# Design review: a minibinder against 30S ribosomal protein S3

The binder covers a long, mostly helical surface of 30S ribosomal protein S3. It runs from a hydrophobic and aromatic stretch near the target's N-terminus to a region where leucines and alanines lie among charged side chains.

Target sequence: MDYFIVFVTTVTGLYFHWWLYVRIKRWMDRDLALSLAGQDQARRDYMLERLDEARRQGVKRRDLPRWLERTAADYPAS

Starting minibinder, 89 residues: LEELIEEIAEAAARLKAIGERNEPKKARIAALEASPLNLSEEWKEAIKSSVEDYMEADETMDEIMVLTGALFIEIQLQILEQQQHHHHQ

Structure prediction before any mutation:
């Protein structure tokens, strides 16, 4: 049935669109954490760990940039 | 359809401009960290500016997602209309 084919392609396309969006957002969050860490290896590892911890705690992505900003400022005090 | 494509292109151009604007700020943060640091207000302001650019980019990406989703739906509706015409023939 022609309508069935259109429905299947629409659902599949919307799922792929959502999947791509999630991947891009994950990449953006990682890029932010590393940009705030600079070039110090220990700081980069710390910031990536803190990013993972924020995700495990359920920190909203809207609040994540400020959370990472504060984390970068507190680096030795972790 | 063409209106949606143009809006998506404009949003993508805005996002690209934000990324290009933010790349020198990332290099500045790294350079300030590498110099003899006094944990100056310059370092803190560079971080804050980079965070603000990231938040703007995140909002722009959300706009692109909404627009591309709308474009995809419009295309599917046009395909459905073509199927109706084919079915009538």
């Amino acid at each position: 049935m022609d309508y069935f084919i259109v429905f299947v392609t629409t659902v599949t396309g919307l799922y792929f669109h959502w999947w791509l969006y999630v991947r891009i957002k994950r990449w953006m969050d990682r890029d932010l954490a590393l940009s705030l860490a600079g070039q110090d290896q220990a700081r980069r590892d710390y910031m990536l760990e803190r990013l993972d911890e924020a995700r495990r705690q359920g920190v909203k992505r809207r609040d994540l940039p400020r959370w990472l900003e504060r984390t970068a400022a507190d680096y030795p005090a972790s | 359809l063409e209106e949606l494509i143009e809006e998506i292109a404009e949003a993508a151009a805005r996002l690209k401009a934000i990324g290009e604007r933010n790349e020198p700020k990332k290099a500045r943060i790294a350079a300030l960290e590498a110099s003899p640091l006094n944990l100056s207000e310059e370092w803190k302001e560079a971080i804050k500016s980079s965070v603000e650019d990231y938040m703007e980019a995140d909002e722009t990406m959300d706009e692109i997602m909404v627009l591309t989703g709308a474009l995809f739906i419009e295309i599917q509706l046009q395909i459905l209309e073509q199927q109706q015409h084919h079915h009538h023939q």

All structures and binding effects here were predicted by computer, not measured. Each trial mutated the binder, beginning from the best design so far.

## Trial 1. Asp58→Ser

Asp58 lay in binder helix 2, with unknown contacts because the starting design could not be placed reliably on the target. Basically, Asp58→Ser left predicted binding about where it was, and it was not kept. The placement remained uncertain, so the trial said little about this position.

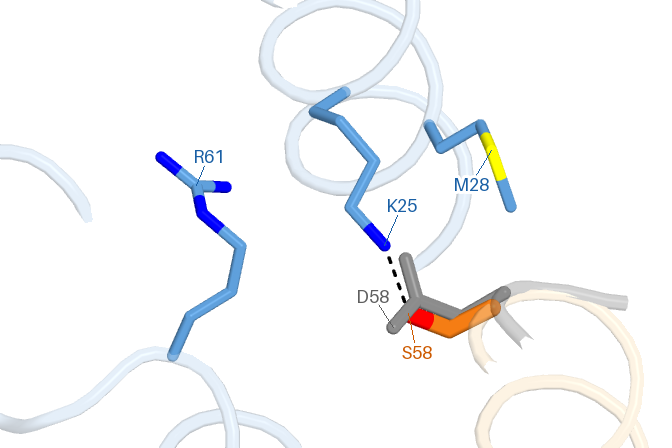
Asp58→Ser with target Lys25, Met28 and Arg61, showing the old side chain in gray, the new in orange and target residues in blue. In every panel, a dashed line is a polar contact in that particular model; the text goes by what most predictions agree on, which may be fewer bonds.

## Trial 2. Tyr54→His

Tyr54, also in helix 2, likewise had no assignable contacts. According to the prediction, the Tyr54→His variant bound far better than the start, and it became the best design so far. The binder now had a well-defined position, with His54 against target Leu32. The smaller ring may fit this spot more easily.

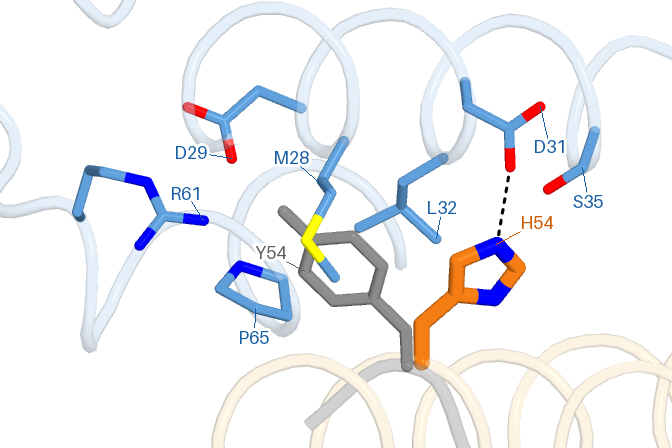
Tyr54→His with target Met28, Leu32 and Pro65.

## Trial 3. Lys26→Leu

Lys26 in helix 1 formed a salt bridge with target Asp31 and rested on target Ser35. Predicted engagement by the Lys26→Leu variant persisted almost unchanged, and lysine stayed. Leucine kept only the serine contact, suggesting that the salt bridge contributed little.

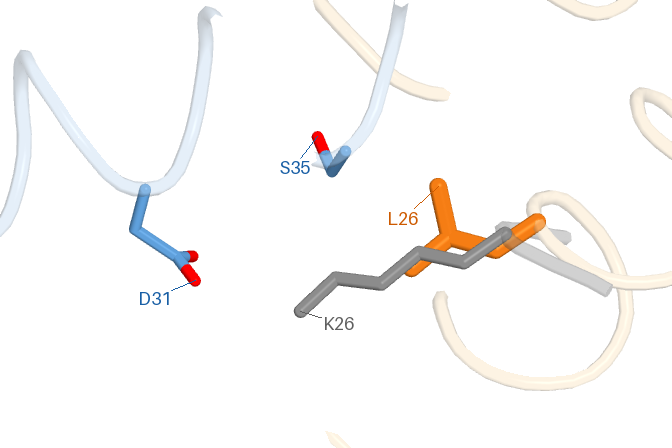
Lys26→Leu with target Asp31 and Ser35.

## Trial 4. Phe72→Pro

Phe72 in helix 2 lay across target Thr10, Gly13 and Leu14. Against the target, Phe72→Pro made for a far worse predicted binder and was dropped. No dependable binding arrangement remained. Proline lacks a backbone amide hydrogen and probably disrupted the helix.

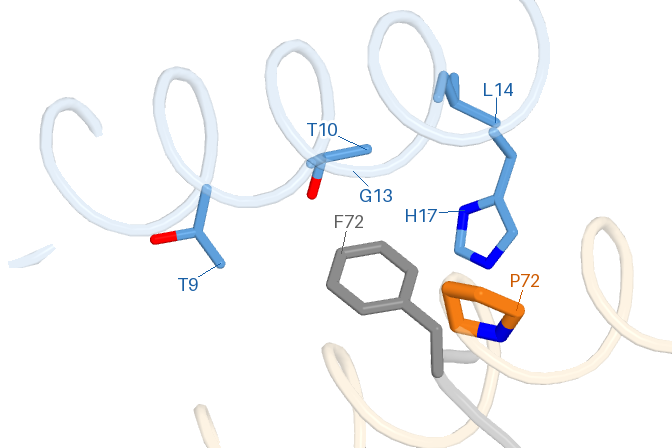
Phe72→Pro with target Thr10, Gly13 and Leu14.

## Trial 5. Trp43→Tyr + His54→Tyr

In helix 2, Trp43 touched target Arg43 and Ala73, and His54 touched target Leu32. As I read the prediction, this pair was a large loss for binding, and it was rejected. Tyr43 hydrogen-bonded to target Arg43 and the Leu36 backbone. Tyr54 lay against target Met28, Leu32 and Pro65 and hydrogen-bonded to Met28 and Asp29. These contacts do not explain the loss, but trial 2 makes the return of Tyr54 a likely contributor.

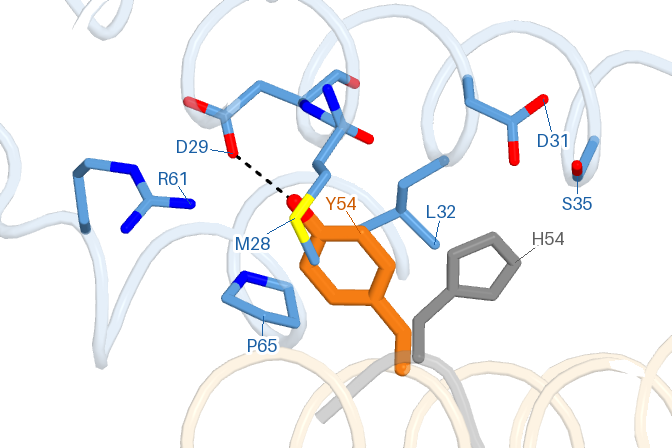
His54→Tyr with target Met28, Asp29, Leu32 and Pro65.

## Trial 6. Met55→Leu

Met55 in helix 2 rested on target Pro65. Basically, Met55→Leu pushed predicted binding downward, so methionine stayed. Leucine still reached the proline, but its branched shape may follow the surface less well than a flexible methionine.

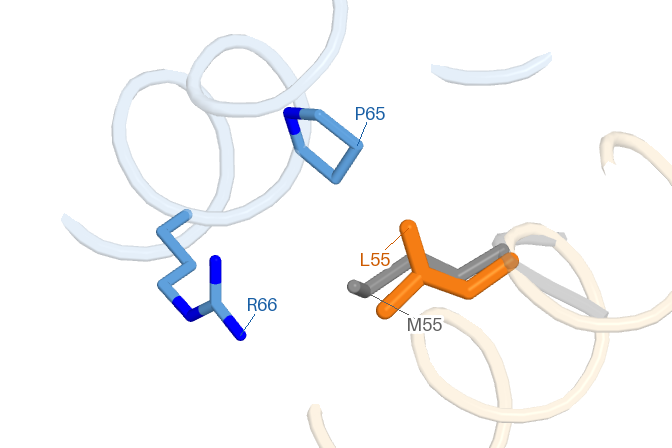
Met55→Leu with target Pro65 and Arg66.

## Trial 7. Asn22→Ala + Phe72→Glu

Asn22 in helix 1 had no lasting target contact, while Phe72 covered target Thr10, Gly13 and Leu14. Modelled engagement by this variant waned, and it was discarded. Glu72 touched target Gly13 and Leu14, hydrogen-bonding to the latter's backbone, but nearby binder residues lost hydrogen bonds to target Thr10 and His17. A charge may suit this uncharged patch poorly, although neither mutation was isolated.

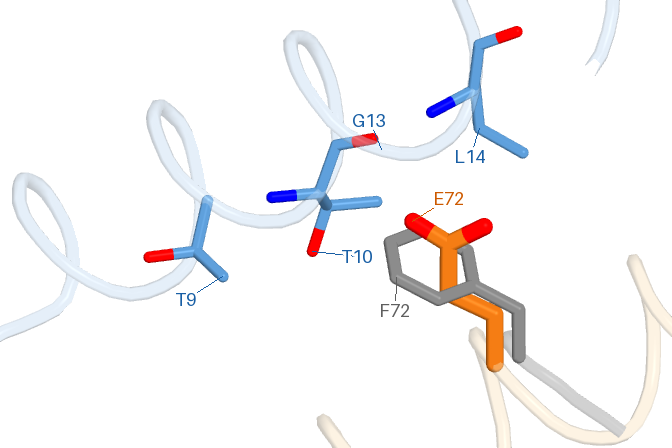
Phe72→Glu with target Thr10, Gly13 and Leu14.

## Trial 8. Ala30→Leu + Asp62→Thr

Ala30 in helix 1 grazed target Gly38. Asp62 in helix 2 hydrogen-bonded to target Tyr21 and formed a salt bridge with target Lys25. The pair made for a worse predicted binder and was not kept. Leu30 settled on the glycine, while Thr62 offered only a hydrogen bond to the lysine. Losing the carboxylate is a plausible cause, though the bulkier leucine could share the blame.

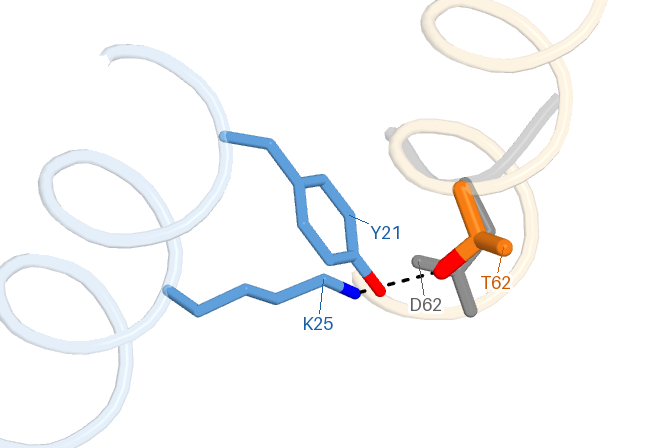
Asp62→Thr with target Tyr21 and Lys25.

## Trial 9. Asn22→Asp

Asn22 had no regular partner on the target. The way I see it, Asn22→Asp was a loss for predicted binding, and asparagine stayed. Aspartate found no partner either, so direct contacts do not explain the result. Position 22 may therefore have mattered in trial 7 too.

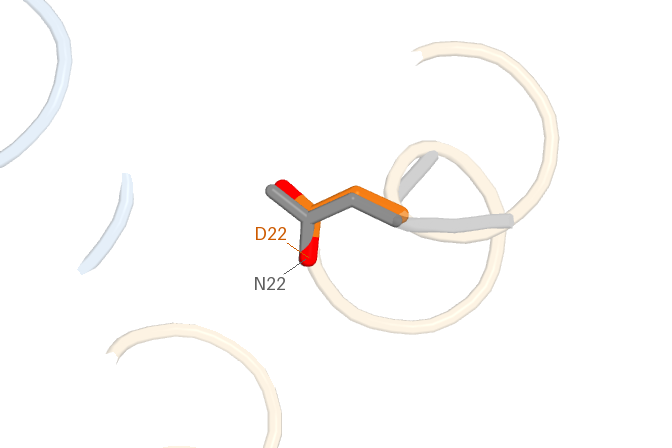
Asn22→Asp, with no target residue near enough to draw.

## Trial 10. Lys48→Asp

Lys48 in helix 2 leaned on target Glu69. Basically, Lys48→Asp moved computed binding almost nowhere and was not adopted. Aspartate formed a salt bridge with target Arg66 but sat near the like charge of target Glu69, so attraction and repulsion may have cancelled.

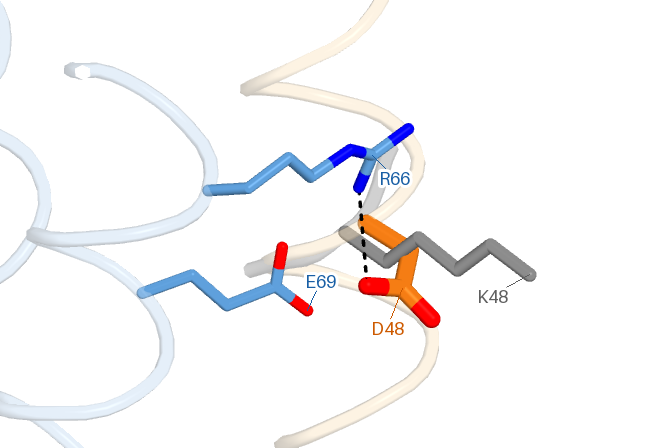
Lys48→Asp with target Arg66 and Glu69.

## Trial 11. Ile29→Leu + Asp58→Leu

Ile29 in helix 1 touched target Leu36. Asp58 formed salt bridges with target Lys25 and Arg61 and touched target Met28. According to the prediction, this variant bound far worse than the best design so far, and it was dropped. It could no longer be placed reliably. Removing the acid between two basic residues may be responsible, but Ile29→Leu cannot be excluded. Trial 1 removed that charge without penalty, perhaps because there was no settled interface to lose.

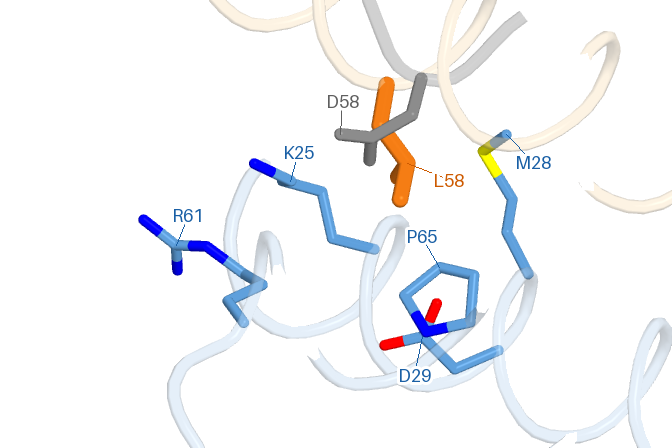
Asp58→Leu with target Lys25, Met28 and Arg61.

## Trial 12. Val51→Lys + Leu80→Phe

In helix 2, Val51 sat among target Leu36, Pro65 and Glu69, and Leu80 met target Tyr3. Predicted engagement weakened with this pair, and neither mutation was kept. Lys51 gained a salt bridge to target Glu69 but lost target Leu36, while Phe80 still met the tyrosine. The new ion pair may not have repaid the lost hydrophobic packing, though the phenylalanine's share is unknown.

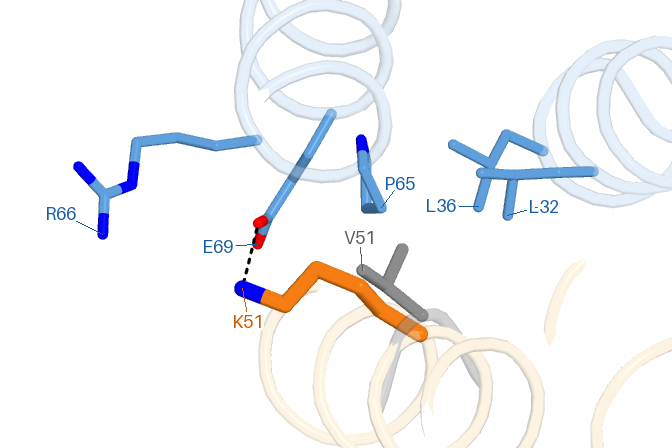
Val51→Lys with target Leu36, Pro65 and Glu69.

## Trial 13. Phe72→Tyr

Phe72 presented its ring to target Thr10, Gly13 and Leu14. Against the target, Phe72→Tyr made for an essentially unchanged binder in the model, and phenylalanine stayed. Tyrosine preserved those contacts and added a hydrogen bond to the target Thr9 backbone, which may merely have replaced one to water.

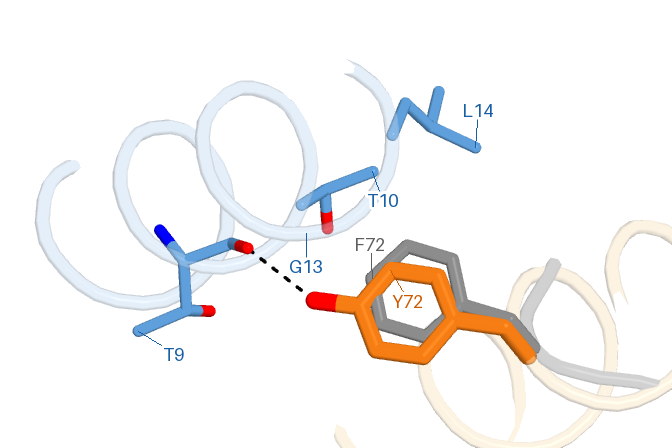
Phe72→Tyr with target Thr9, Thr10, Gly13 and Leu14.

## Trial 14. Ile47→Leu + Met65→Tyr

In helix 2, Ile47 touched target Leu36 and Glu69, and Met65 lay against target His17 and Tyr21. As I read it, the pair was a gain for predicted binding, and it became the best design so far. Leu47 kept target Leu36 and traded Glu69 for Ala72 and Ala73, while Tyr65 added target Trp18 to methionine's contacts. Either the more hydrophobic seat or the extra aromatic packing could have helped.

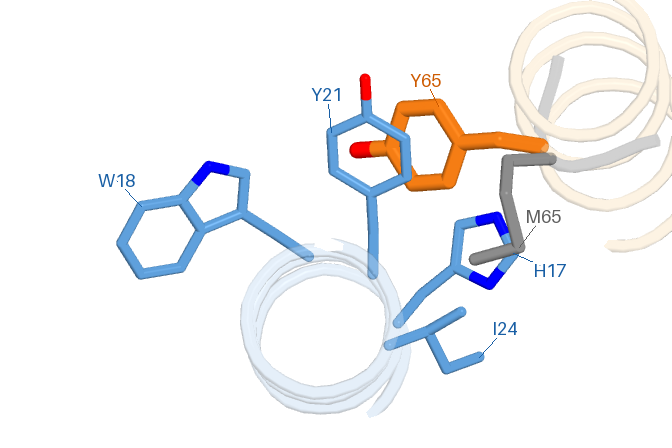
Met65→Tyr with target His17, Trp18 and Tyr21.

## Trial 15. Leu39→Gly + Lys48→Arg

Leu39, in the binder's loop, made no persistent target contact, and Lys48 now only brushed target Arg66 and Glu69. Basically, the pair pushed predicted binding upward, and both mutations were carried forward. Arg48 rested on target Glu69. Gly39 found no partner, but neighboring Asn38 gained a hydrogen bond to target Arg43. A more flexible loop, the arginine's reach or both may account for the gain.

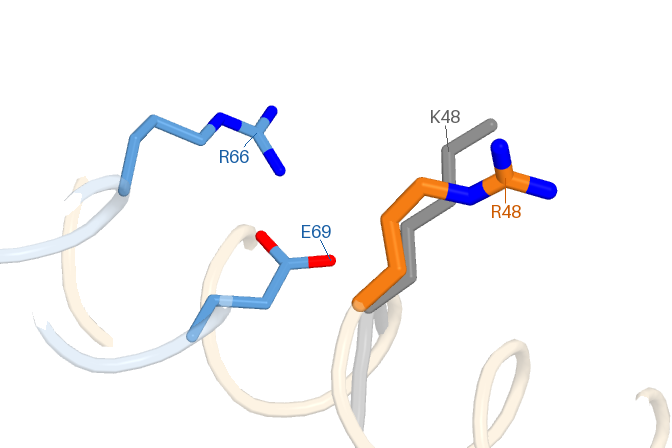
Lys48→Arg with target Arg66 and Glu69.

## Trial 16. Asn38→Glu + Tyr65→Met

Loop residue Asn38 hydrogen-bonded to target Arg43, and Tyr65 touched target His17, Trp18 and Tyr21. According to the prediction, this variant bound about as well as the best design so far, which stood. Glu38 formed a salt bridge with the arginine and touched target Pro76, while Met65 lost the tryptophan. Either the effects offset each other, or tyrosine contributed little in trial 14.

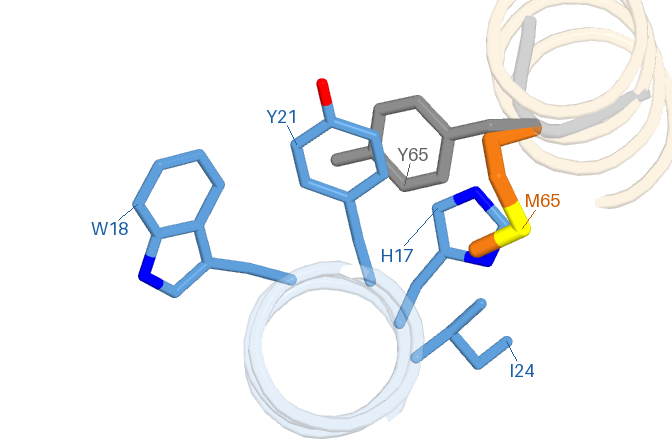
Tyr65→Met with target His17, Trp18 and Tyr21.

## Trial 17. Phe72→Asn + Gln84→Met

Phe72 still covered target Thr10, Gly13 and Leu14, and Gln84, late in helix 2, touched target Tyr3. Computed engagement stayed about level, and the pair was not adopted. Asn72 only skimmed target Gly13 and Leu14, and Met84 scarcely reached the tyrosine. An aromatic ring at binder position 72 thus appeared dispensable.

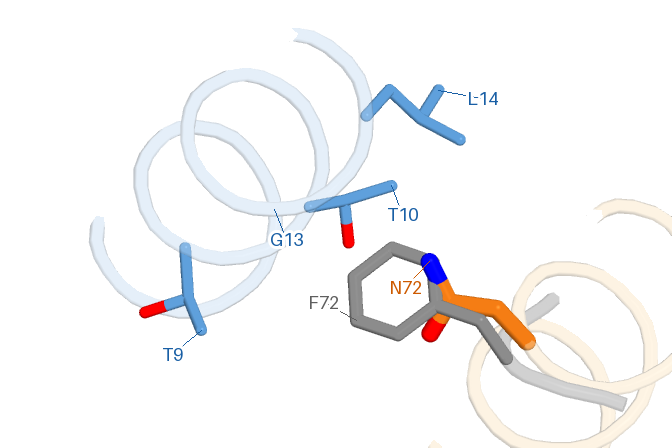
Phe72→Asn with target Thr10, Gly13 and Leu14.

## Trial 18. Ile29→Val + Glu33→Ser

In helix 1, Ile29 met target Leu36, and Glu33 formed a salt bridge with target Arg43. The pair made for much the same predicted binder and was set aside. Val29 kept the leucine contact, while Ser33 hardly reached the arginine, suggesting that this salt bridge was not essential.

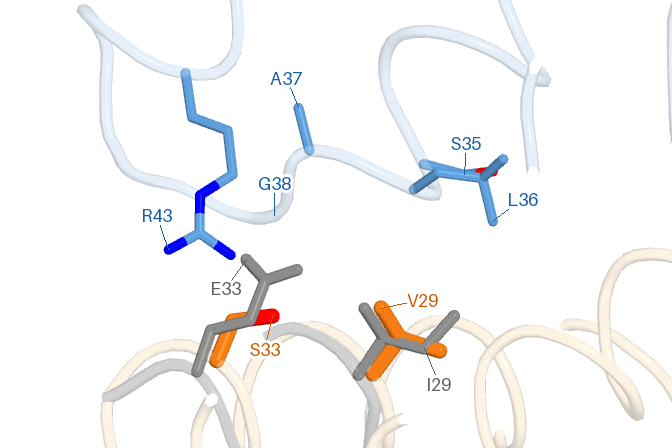
Ile29→Val + Glu33→Ser with target Leu36 and Arg43.

## Trial 19. Met55→Trp + Tyr65→Val

Met55 lay against target Pro65 and Arg66, and Tyr65 against target His17, Trp18 and Tyr21. The way I see it, the pair was a large loss for predicted binding, and it was rejected. Trp55 met target Arg61, Arg62 and Pro65, while Val65 lost target Trp18. Distant binder residues Ile29, Asn38 and Trp43 also lost contacts. The bulky tryptophan may have displaced the binder, or valine, a poor helix former, may have unsettled it.

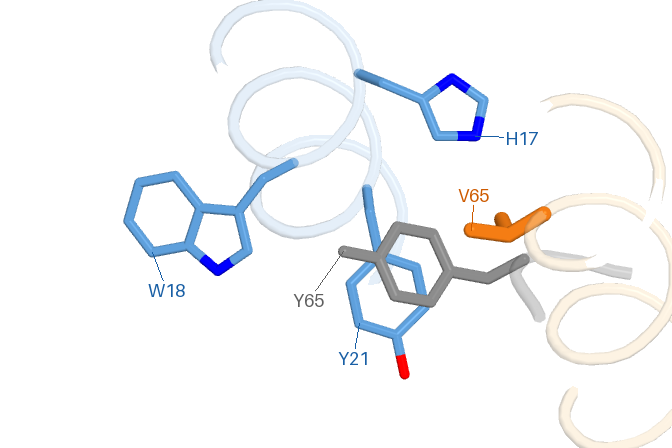
Tyr65→Val with target His17, Trp18 and Tyr21.

## The best design

The trial 15 design ranked highest, with predicted binding far better than the start and a confidently modelled interface. It carried Leu39→Gly + Ile47→Leu + Lys48→Arg + Tyr54→His + Met65→Tyr.

Final sequence: LEELIEEIAEAAARLKAIGERNEPKKARIAALEASPLNGSEEWKEALRSSVEDHMEADETMDEIYVLTGALFIEIQLQILEQQQHHHHQ

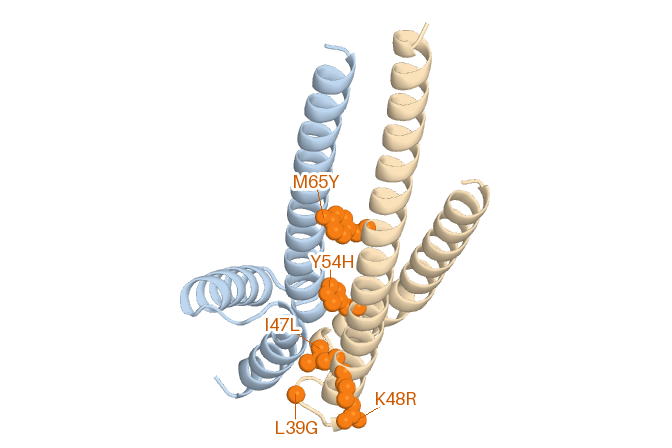
The whole final complex, with the target pale blue, the binder pale orange and side chains that differ from the start as orange spheres.

## What this target wants

The predictions favor a long helix that carries most of the interface and matches each patch it crosses. The clearest preference is histidine over tyrosine at binder position 54, against target Met28, Leu32 and Pro65. Beside it, methionine is favored at 55. Binder Trp43, Leu47 and Val51 supply hydrophobic cover for target Leu36, Ala72 and Ala73, while binder Asp58 and Asp62 supply acids for the patch formed by target Lys25 and Arg61. Support for those two groups comes from contacts and paired mutations, and binder Gly39 and Arg48 were likewise favored only together.

Farther along, tyrosine or methionine at binder position 65 appears to suit target His17 and Tyr21. Binder position 72 tolerates neutral side chains as different as phenylalanine, tyrosine and asparagine. The salt bridges from binder Lys26 and Glu33 look optional.

In the binder, the predictions argue directly against Pro72, Tyr54, Leu55 and Asp22. Less certainly, they disfavor Lys51, Glu72, Trp55, Val65 and removal of the acids at 58 and 62. Extra hydrogen bonds or salt bridges were not in themselves a reliable route to better predicted binding.